Interviewer: What surface does this nanobody cover on its target, a TonB-dependent receptor from Capnocytophaga?

Designer: It lies across a helix, a neighbouring strand and the tail of the target chain, which may be just one domain of the receptor. All structures and binding outcomes here come from computation, not experiment.

Interviewer: The target sequence is: MKNLIFTLLATFFTIISYAQLKDPNGNLISHYPKFDKCKDVTEEEAALCFKTQLNKFINRHFIYPKKAKEKGLQGKAIVSFCINAQGKVEIINVSATDKIFEENARRLIEKLPQLIPAEENGTPTPIMFAYPINYTLGNNF

The starting nanobody is: QLQLVESGGGLVQAGGSMRLSCAASRNVNLYIMGWHRQAPGKQRELVAKIENGEIYYADSVKGRFTISRDNTKNTVYLQMNSLKVEDTAVYYCAAKQSKTSPIYWGQGTQVTVSS

Here is the predicted structure of the unmutated complex.
Amino acid sequence: MKNLIFTLLATFFTIISYAQLKDPNGNLISHYPKFDKCKDVTEEEAALCFKTQLNKFINRHFIYPKKAKEKGLQGKAIVSFCINAQGKVEIINVSATDKIFEENARRLIEKLPQLIPAEENGTPTPIMFAYPINYTLGNNF
Amino acid sequence: QLQLVESGGGLVQAGGSMRLSCAASRNVNLYIMGWHRQAPGKQRELVAKIENGEIYYADSVKGRFTISRDNTKNTVYLQMNSLKVEDTAVYYCAAKQSKTSPIYWGQGTQVTVSS
Repeated sequence: MKNLIFTLLATFFTIISYAQLKDPNGNLISHYPKFDKCKDVTEEEAALCFKTQLNKFINRHFIYPKKAKEKGLQGKAIVSFCINAQGKVEIINVSATDKIFEENARRLIEKLPQLIPAEENGTPTPIMFAYPINYTLGNNF
Repeated sequence: QLQLVESGGGLVQAGGSMRLSCAASRNVNLYIMGWHRQAPGKQRELVAKIENGEIYYADSVKGRFTISRDNTKNTVYLQMNSLKVEDTAVYYCAAKQSKTSPIYWGQGTQVTVSS
């Protein structure tokens, strides 16, 4: 019984630790909005479910900018955005190594659907994210 | 963070079969998982990948290679059949969280196909 409890706690802690995202000040986010597919998960699972669905969203919608690909241009962007109290995405700021990536990153995050807003003490609350996007050319991987 | 360890490589005669394994330190279901290879003097190329249940194969291996995974063992496999001398390469397991995330690489396993 004690070994099962330790195993379950270690597993949950590891999953939470690797799934957590950061706000623009570098702080770990403790309250997550939810994609529809995450509506029934526990608060313990909320960060992992959110990151999983966000990664799937990125994979479906991300397209490397054609001109950057043709030039072999690589770089980074950081999108600071909010999921507001109505669950809608609002872009706060985009910082990128090139304007091509700034526009690509902005348009990608703006496609996020309306989410179930995060709650703090039962009240819908806006949550801010700092989301990094790497522009690395690979062989279809 | 994520650690990937390939195994199963070695020497095999042309026409033979071999199965590679990639053990991951985390749940492989959370990642885009792939196999790449690098022949001497060539650039590393994608051989196969699993992305959210969808599978891709390079044209050069379609019908001969099969990628699969076992989520209970956190392991991804590459079954290689009808091997050709041209399949000789170092094979690398790869993983990433999304198309815009950094790639985690294994150290590679040598596959040598002799005539």

Numbering runs sequentially along each chain rather than by an antibody scheme. Each variant is compared with the parent, the best design so far. What does R26F in CDR1 do?

Designer: The modelled interface deteriorates. The binder's R26 only grazes target Y18, and with phenylalanine there, the nanobody has no reliable predicted placement. So faint a contact does not explain the loss. The starting design remains the parent.

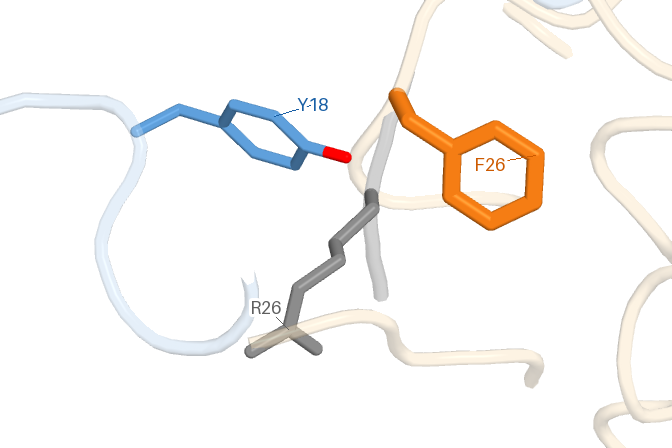
R26F is shown with target Y18, with the old side chain gray, the new one orange and target residues blue. Each close-up shows one of several predicted models, with close polar atoms joined by dashes; only those that persist from model to model count as bonds in the text.

Interviewer: How about K49N in CDR2 together with S101D in CDR3?

Designer: That pair makes the modelled interface deteriorate sharply, and it is dropped. In the parent, K49 hydrogen-bonds to the backbone of target N140 and rests against target F141, while S101 hardly reaches target N134. The variant cannot be placed with confidence. Losing the lysine's reach may matter, but so may the new negative charge, and the two cannot be separated.

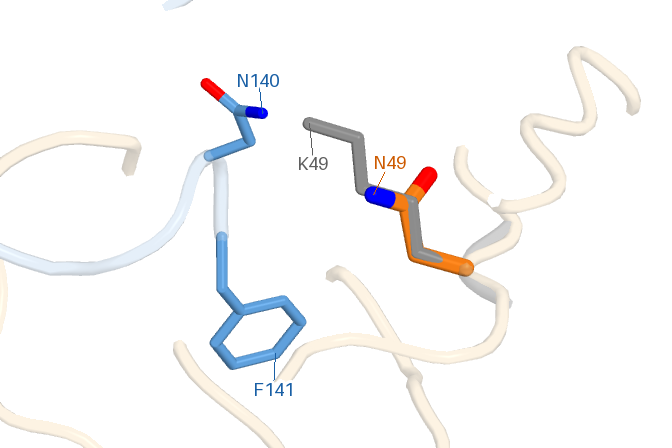
K49N is shown with target N140 and F141, with the variant overlaid on the parent's pose.

Interviewer: What happens with R26N?

Designer: The modelled interface deteriorates, leaving no dependable pose to inspect. Both an aromatic and a small polar replacement fall short, so arginine's charge or length may contribute something that its slight contact with target Y18 does not reveal. R26 stays.

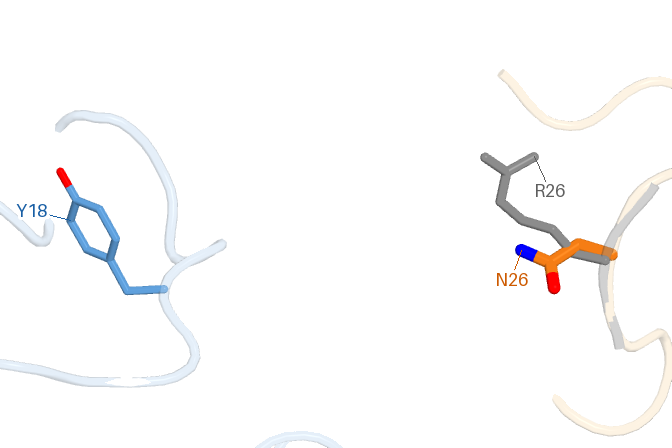
R26N is shown with target Y18.

Interviewer: And Q97E with T100V, both in CDR3?

Designer: Here the modelled interface improves. The binder's Q97 only skims target Y18, K51, N55 and N59, whereas E97 forms a salt bridge with K51 on the target helix. V100 keeps threonine's contacts with target I58, F62 and I133 and adds Y131. Its hydrogen bonds to target N134 survive, as they use the binder's backbone. Elsewhere, binder L30 gains target T52, while binder Q1 and S98 lose target Y18 and I58, respectively.

Valine is about the size of threonine, with a methyl in place of the hydroxyl, which plausibly suits this hydrophobic patch. Either substitution could be responsible, and both enter the new parent.

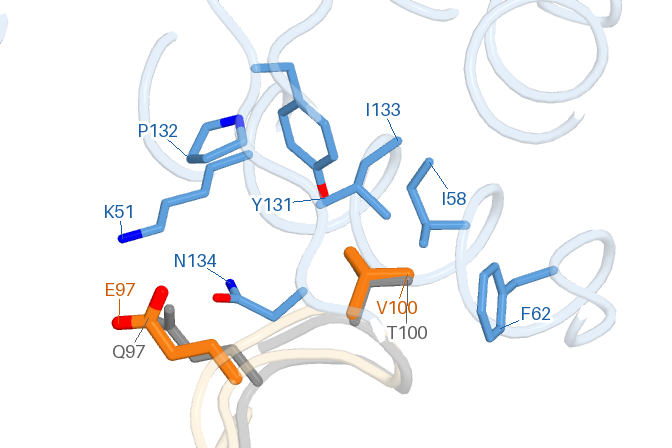
Q97E and T100V are shown with target K51, I58, F62, Y131, I133 and N134.

Interviewer: What does I32M in CDR1 bring?

Designer: The modelled interface is essentially unchanged. Isoleucine and methionine both lie against target F141, which suggests that either hydrophobic shape serves beside the ring. The parent keeps I32.

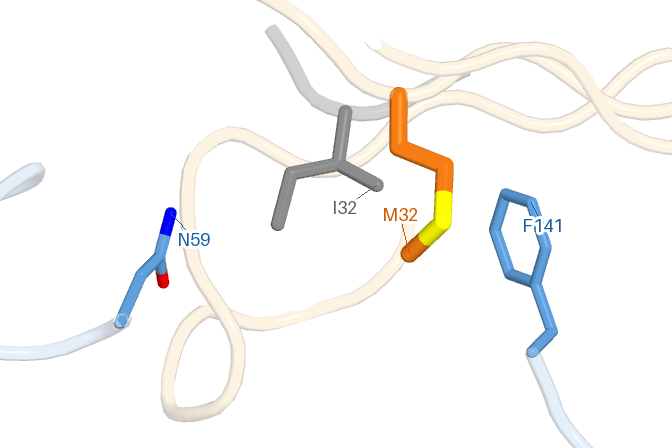
I32M is shown with target N59 and F141.

Interviewer: How does K96R in CDR3 fare?

Designer: With arginine, the modelled interface improves. Lysine touches target F141 and hydrogen-bonds to its backbone, while arginine keeps the contact without that bond, so the contacts do not account for the gain. Its broad, flat charged group may sit better near the aromatic ring, but that is an inference. R96 is carried forward.

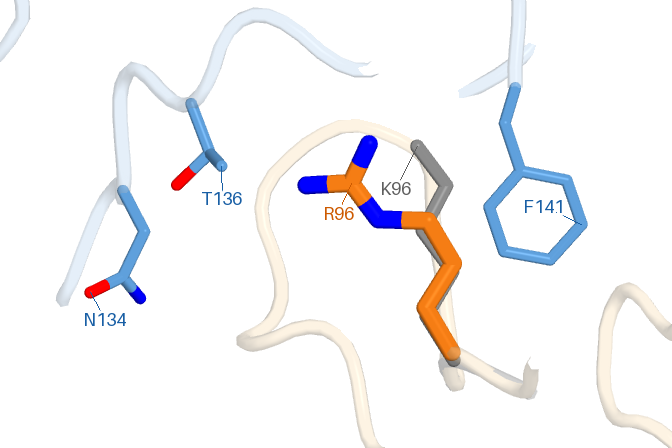
K96R is shown with target N134, T136 and F141.

Interviewer: And R96L at the same position?

Designer: The modelled interface deteriorates badly. The parent's R96 leans on target F141, but the leucine variant has no trustworthy pose. Leucine is ordinarily a reasonable partner for phenylalanine, so this position seems to need length or positive charge, which lysine and arginine share. R96 is retained.

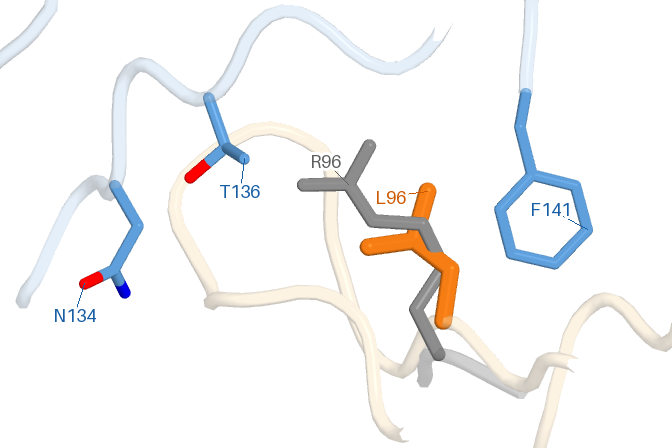
R96L is shown with target N134, T136 and F141, with the variant overlaid on the parent's pose.

Interviewer: What comes of combining A94V and V100I in CDR3?

Designer: A large deterioration of the modelled interface, so neither is kept. Both residues preserve their partners: V94 meets target F141, and I100 retains the hydrophobic patch and the bonds to target N134. The changes are elsewhere. Binder K49 loses its bond to the target N140 backbone and binder I103 leaves target F141, although binder H36 gains a bond to the target N139 backbone. Extra bulk may shift the target's tail, but neither substitution can be blamed alone.

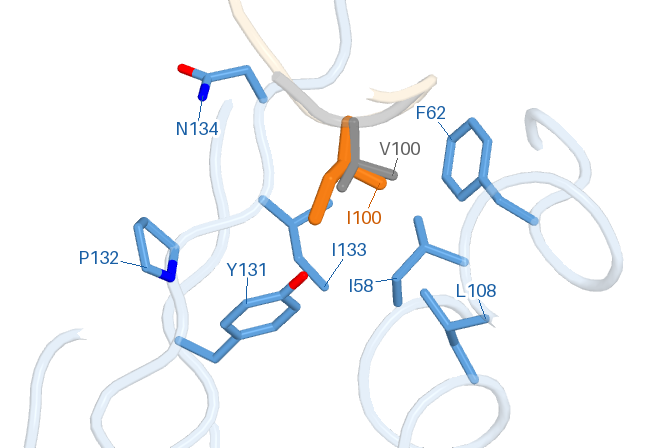
V100I is shown with target I58, F62, L108, Y131, I133 and N134.

Interviewer: What about E51I in CDR2?

Designer: The modelled interface improves, and this variant becomes the parent. Glutamate scarcely reaches target N59, whereas isoleucine settles against it. Other binder residues join in: I32 now touches that asparagine too, and N52 hydrogen-bonds to it and to the backbone of target K56. An uncharged, branched side chain is easier to bury than a carboxylate, which may let CDR2 approach the helix more closely.

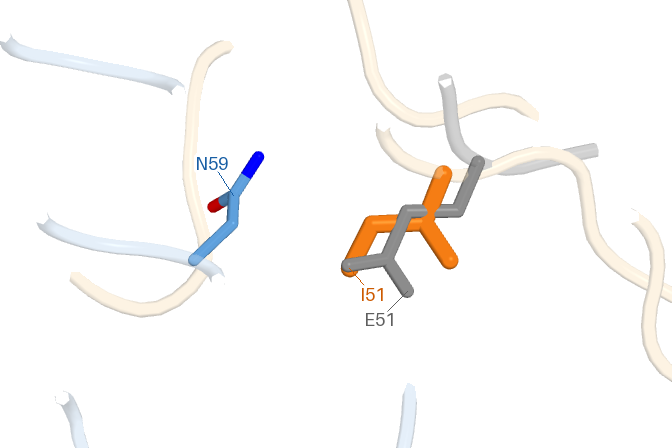
E51I is shown with target N59.

Interviewer: How does P102S in CDR3 turn out?

Designer: It causes the modelled interface to deteriorate markedly. Proline rests on target N134, and serine makes a hydrogen bond to it instead. Binder L46 also gains target F141. However, binder I32 loses target N59, binder R44 loses its backbone bond to target N139, and binder N52 loses its bond to target K56. Proline's rigidity may hold CDR3 in a shape that supports the wider interface, something a new hydrogen bond does not replace. P102 stays.

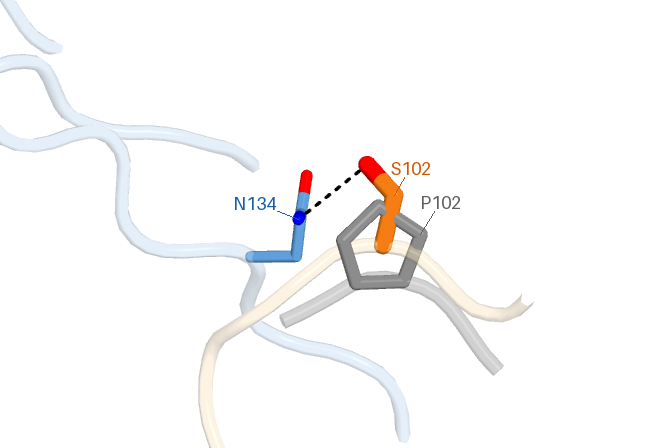
P102S is shown with target N134.

Interviewer: What is the result of V100Q with I103T, both in CDR3?

Designer: The modelled interface deteriorates severely. In the parent, V100 sits among target I58, F62, Y131 and I133, and I103 touches target T136 and F141. The variant yields no convincing placement. Both substitutions bring polar groups to largely nonpolar contacts, a likely cost, though their shares are unknown. The parent stands.

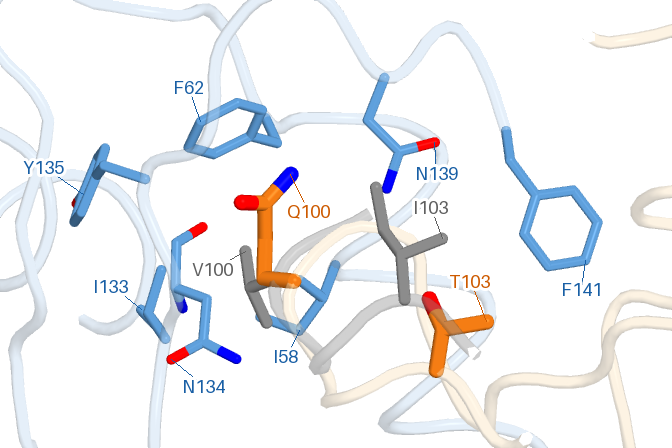
V100Q and I103T are shown with target I58, F62, I133, N134 and F141.

Interviewer: And K99D in CDR3?

Designer: With aspartate, the modelled interface deteriorates steeply, and the variant is set aside. The binder's K99 lies along target N59 and F62, with its backbone bonded to N59. No reliable pose emerges for D99. Aspartate is much shorter and oppositely charged, and either difference could matter.

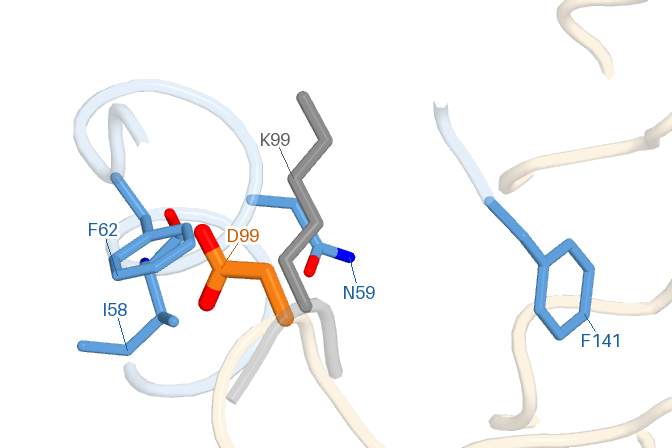
K99D is shown with target I58, N59, F62 and F141, with the variant overlaid on the parent's pose.

Interviewer: What does K99R do there?

Designer: The modelled interface holds about level. Arginine preserves lysine's contacts and adds hydrogen bonds to the backbones of target N59 and F62, while binder I103 loses target T136. Either long, positive side chain appears acceptable, and the added bonds bring no clear net gain. The parent keeps K99.

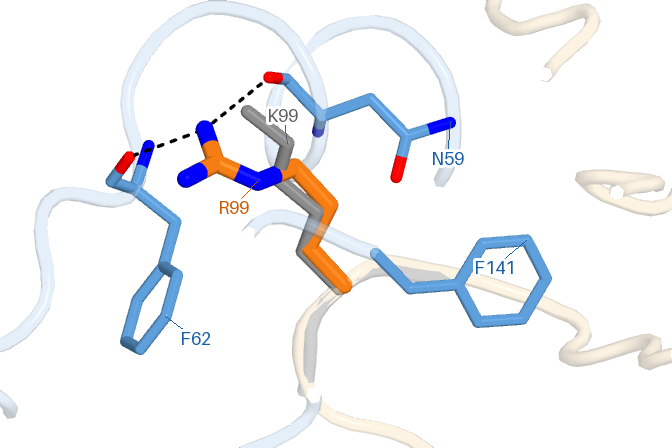
K99R is shown with target N59, F62 and F141.

Interviewer: How about R96L paired with S101R?

Designer: The modelled interface deteriorates greatly, and both are discarded. L96 still touches target F141. Where S101 only brushes target N134, R101 lies against target P132 and bonds to its backbone. Binder L30 gains target L48 and K51, and binder K49 bonds to the target F141 backbone. Against that, binder I32, R44 and L46 lose their links to target N59, N139 and N140, respectively. Since R96L is very damaging alone, the simplest reading is that S101R cannot rescue it.

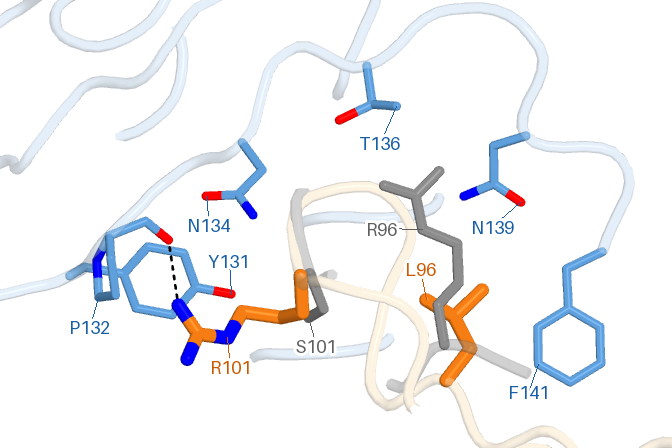
R96L and S101R are shown with target Y131, P132, N134, T136, N139 and F141.

Interviewer: What happens with R96T?

Designer: Again the modelled interface deteriorates by a wide margin. Threonine, like arginine, touches target F141. Binder L30 gains target L48, binder K49 bonds to the target F141 backbone, and the binder's E97 backbone bonds to target N55. Yet the same links from binder I32, R44 and L46 disappear. Merely touching the ring seems insufficient, and a long, positive side chain may help seat the whole tail. R96 remains.

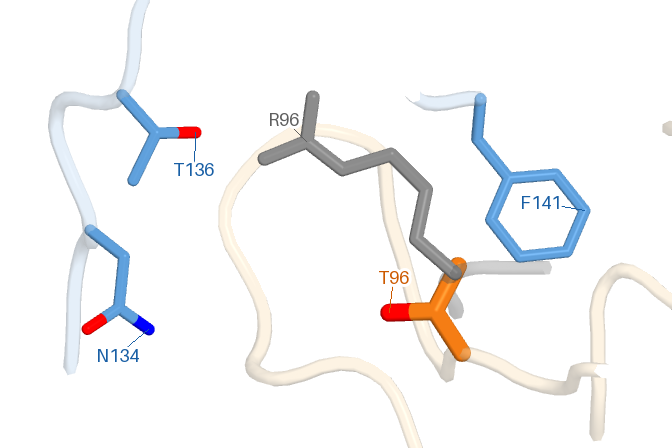
R96T is shown with target N134, T136 and F141.

Interviewer: And I51L in CDR2?

Designer: The modelled interface deteriorates, so I51 is kept. Leucine only grazes target N59, much as the original glutamate does. Binder I32 loses that residue, and the bonds from binder N52 to target K56 and from binder R44 to target N139 are gone. Because leucine and isoleucine are isomers, hydrophobicity alone is an unlikely explanation. Branching next to the backbone probably gives the better fit.

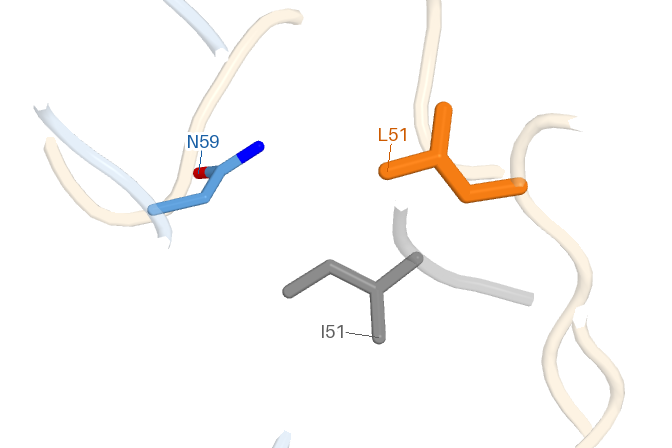
I51L is shown with target N59.

Interviewer: Which design is best overall?

Designer: The one carrying E51I, K96R, Q97E and T100V. Its modelled interface improves greatly on the starting one and is predicted with confidence.

Its sequence is: QLQLVESGGGLVQAGGSMRLSCAASRNVNLYIMGWHRQAPGKQRELVAKIINGEIYYADSVKGRFTISRDNTKNTVYLQMNSLKVEDTAVYYCAARESKVSPIYWGQGTQVTVSS

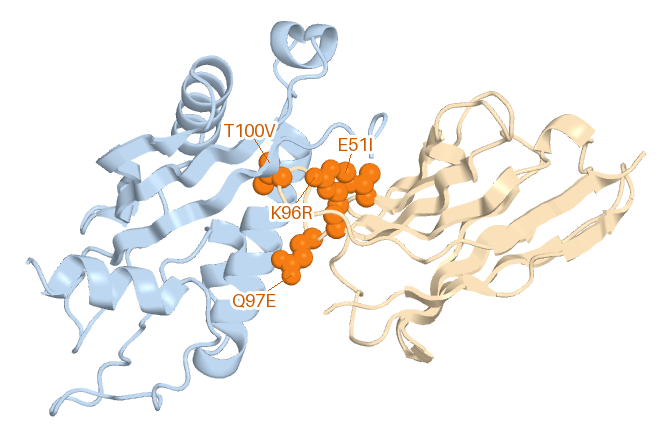
The whole final complex is shown with the target pale blue, the binder pale orange and the side chains changed by E51I, K96R, Q97E and T100V as orange spheres.

Interviewer: What does this target want from a binder?

Designer: The predictions favor covering three areas. Between the target's helix and strand, they favor a compact hydrophobic residue, binder V100, against target I58, F62, Y131 and I133, with its backbone bonded to target N134 and a rigid binder P102 nearby. Along the helix, they favor binder I51 against target N59, lysine or arginine at binder position 99, and an acidic binder E97 opposite target K51, although the gain from E97 and V100 is established only as a pair. At the tail, they favor surrounding target F141 with binder I32, H36, K49, A94 and I103, plus a long, positive residue at position 96, preferably arginine.

They disfavor leucine or threonine at binder position 96, aspartate at 99, serine at 102, leucine at 51, and phenylalanine or asparagine at 26. On paired evidence only, they also disfavor extra bulk at 94 and 100, polar replacements at 100 and 103, and K49N with S101D. Overall, the predictions favor side chains that fit their own spot while preserving the contacts across helix, strand and tail.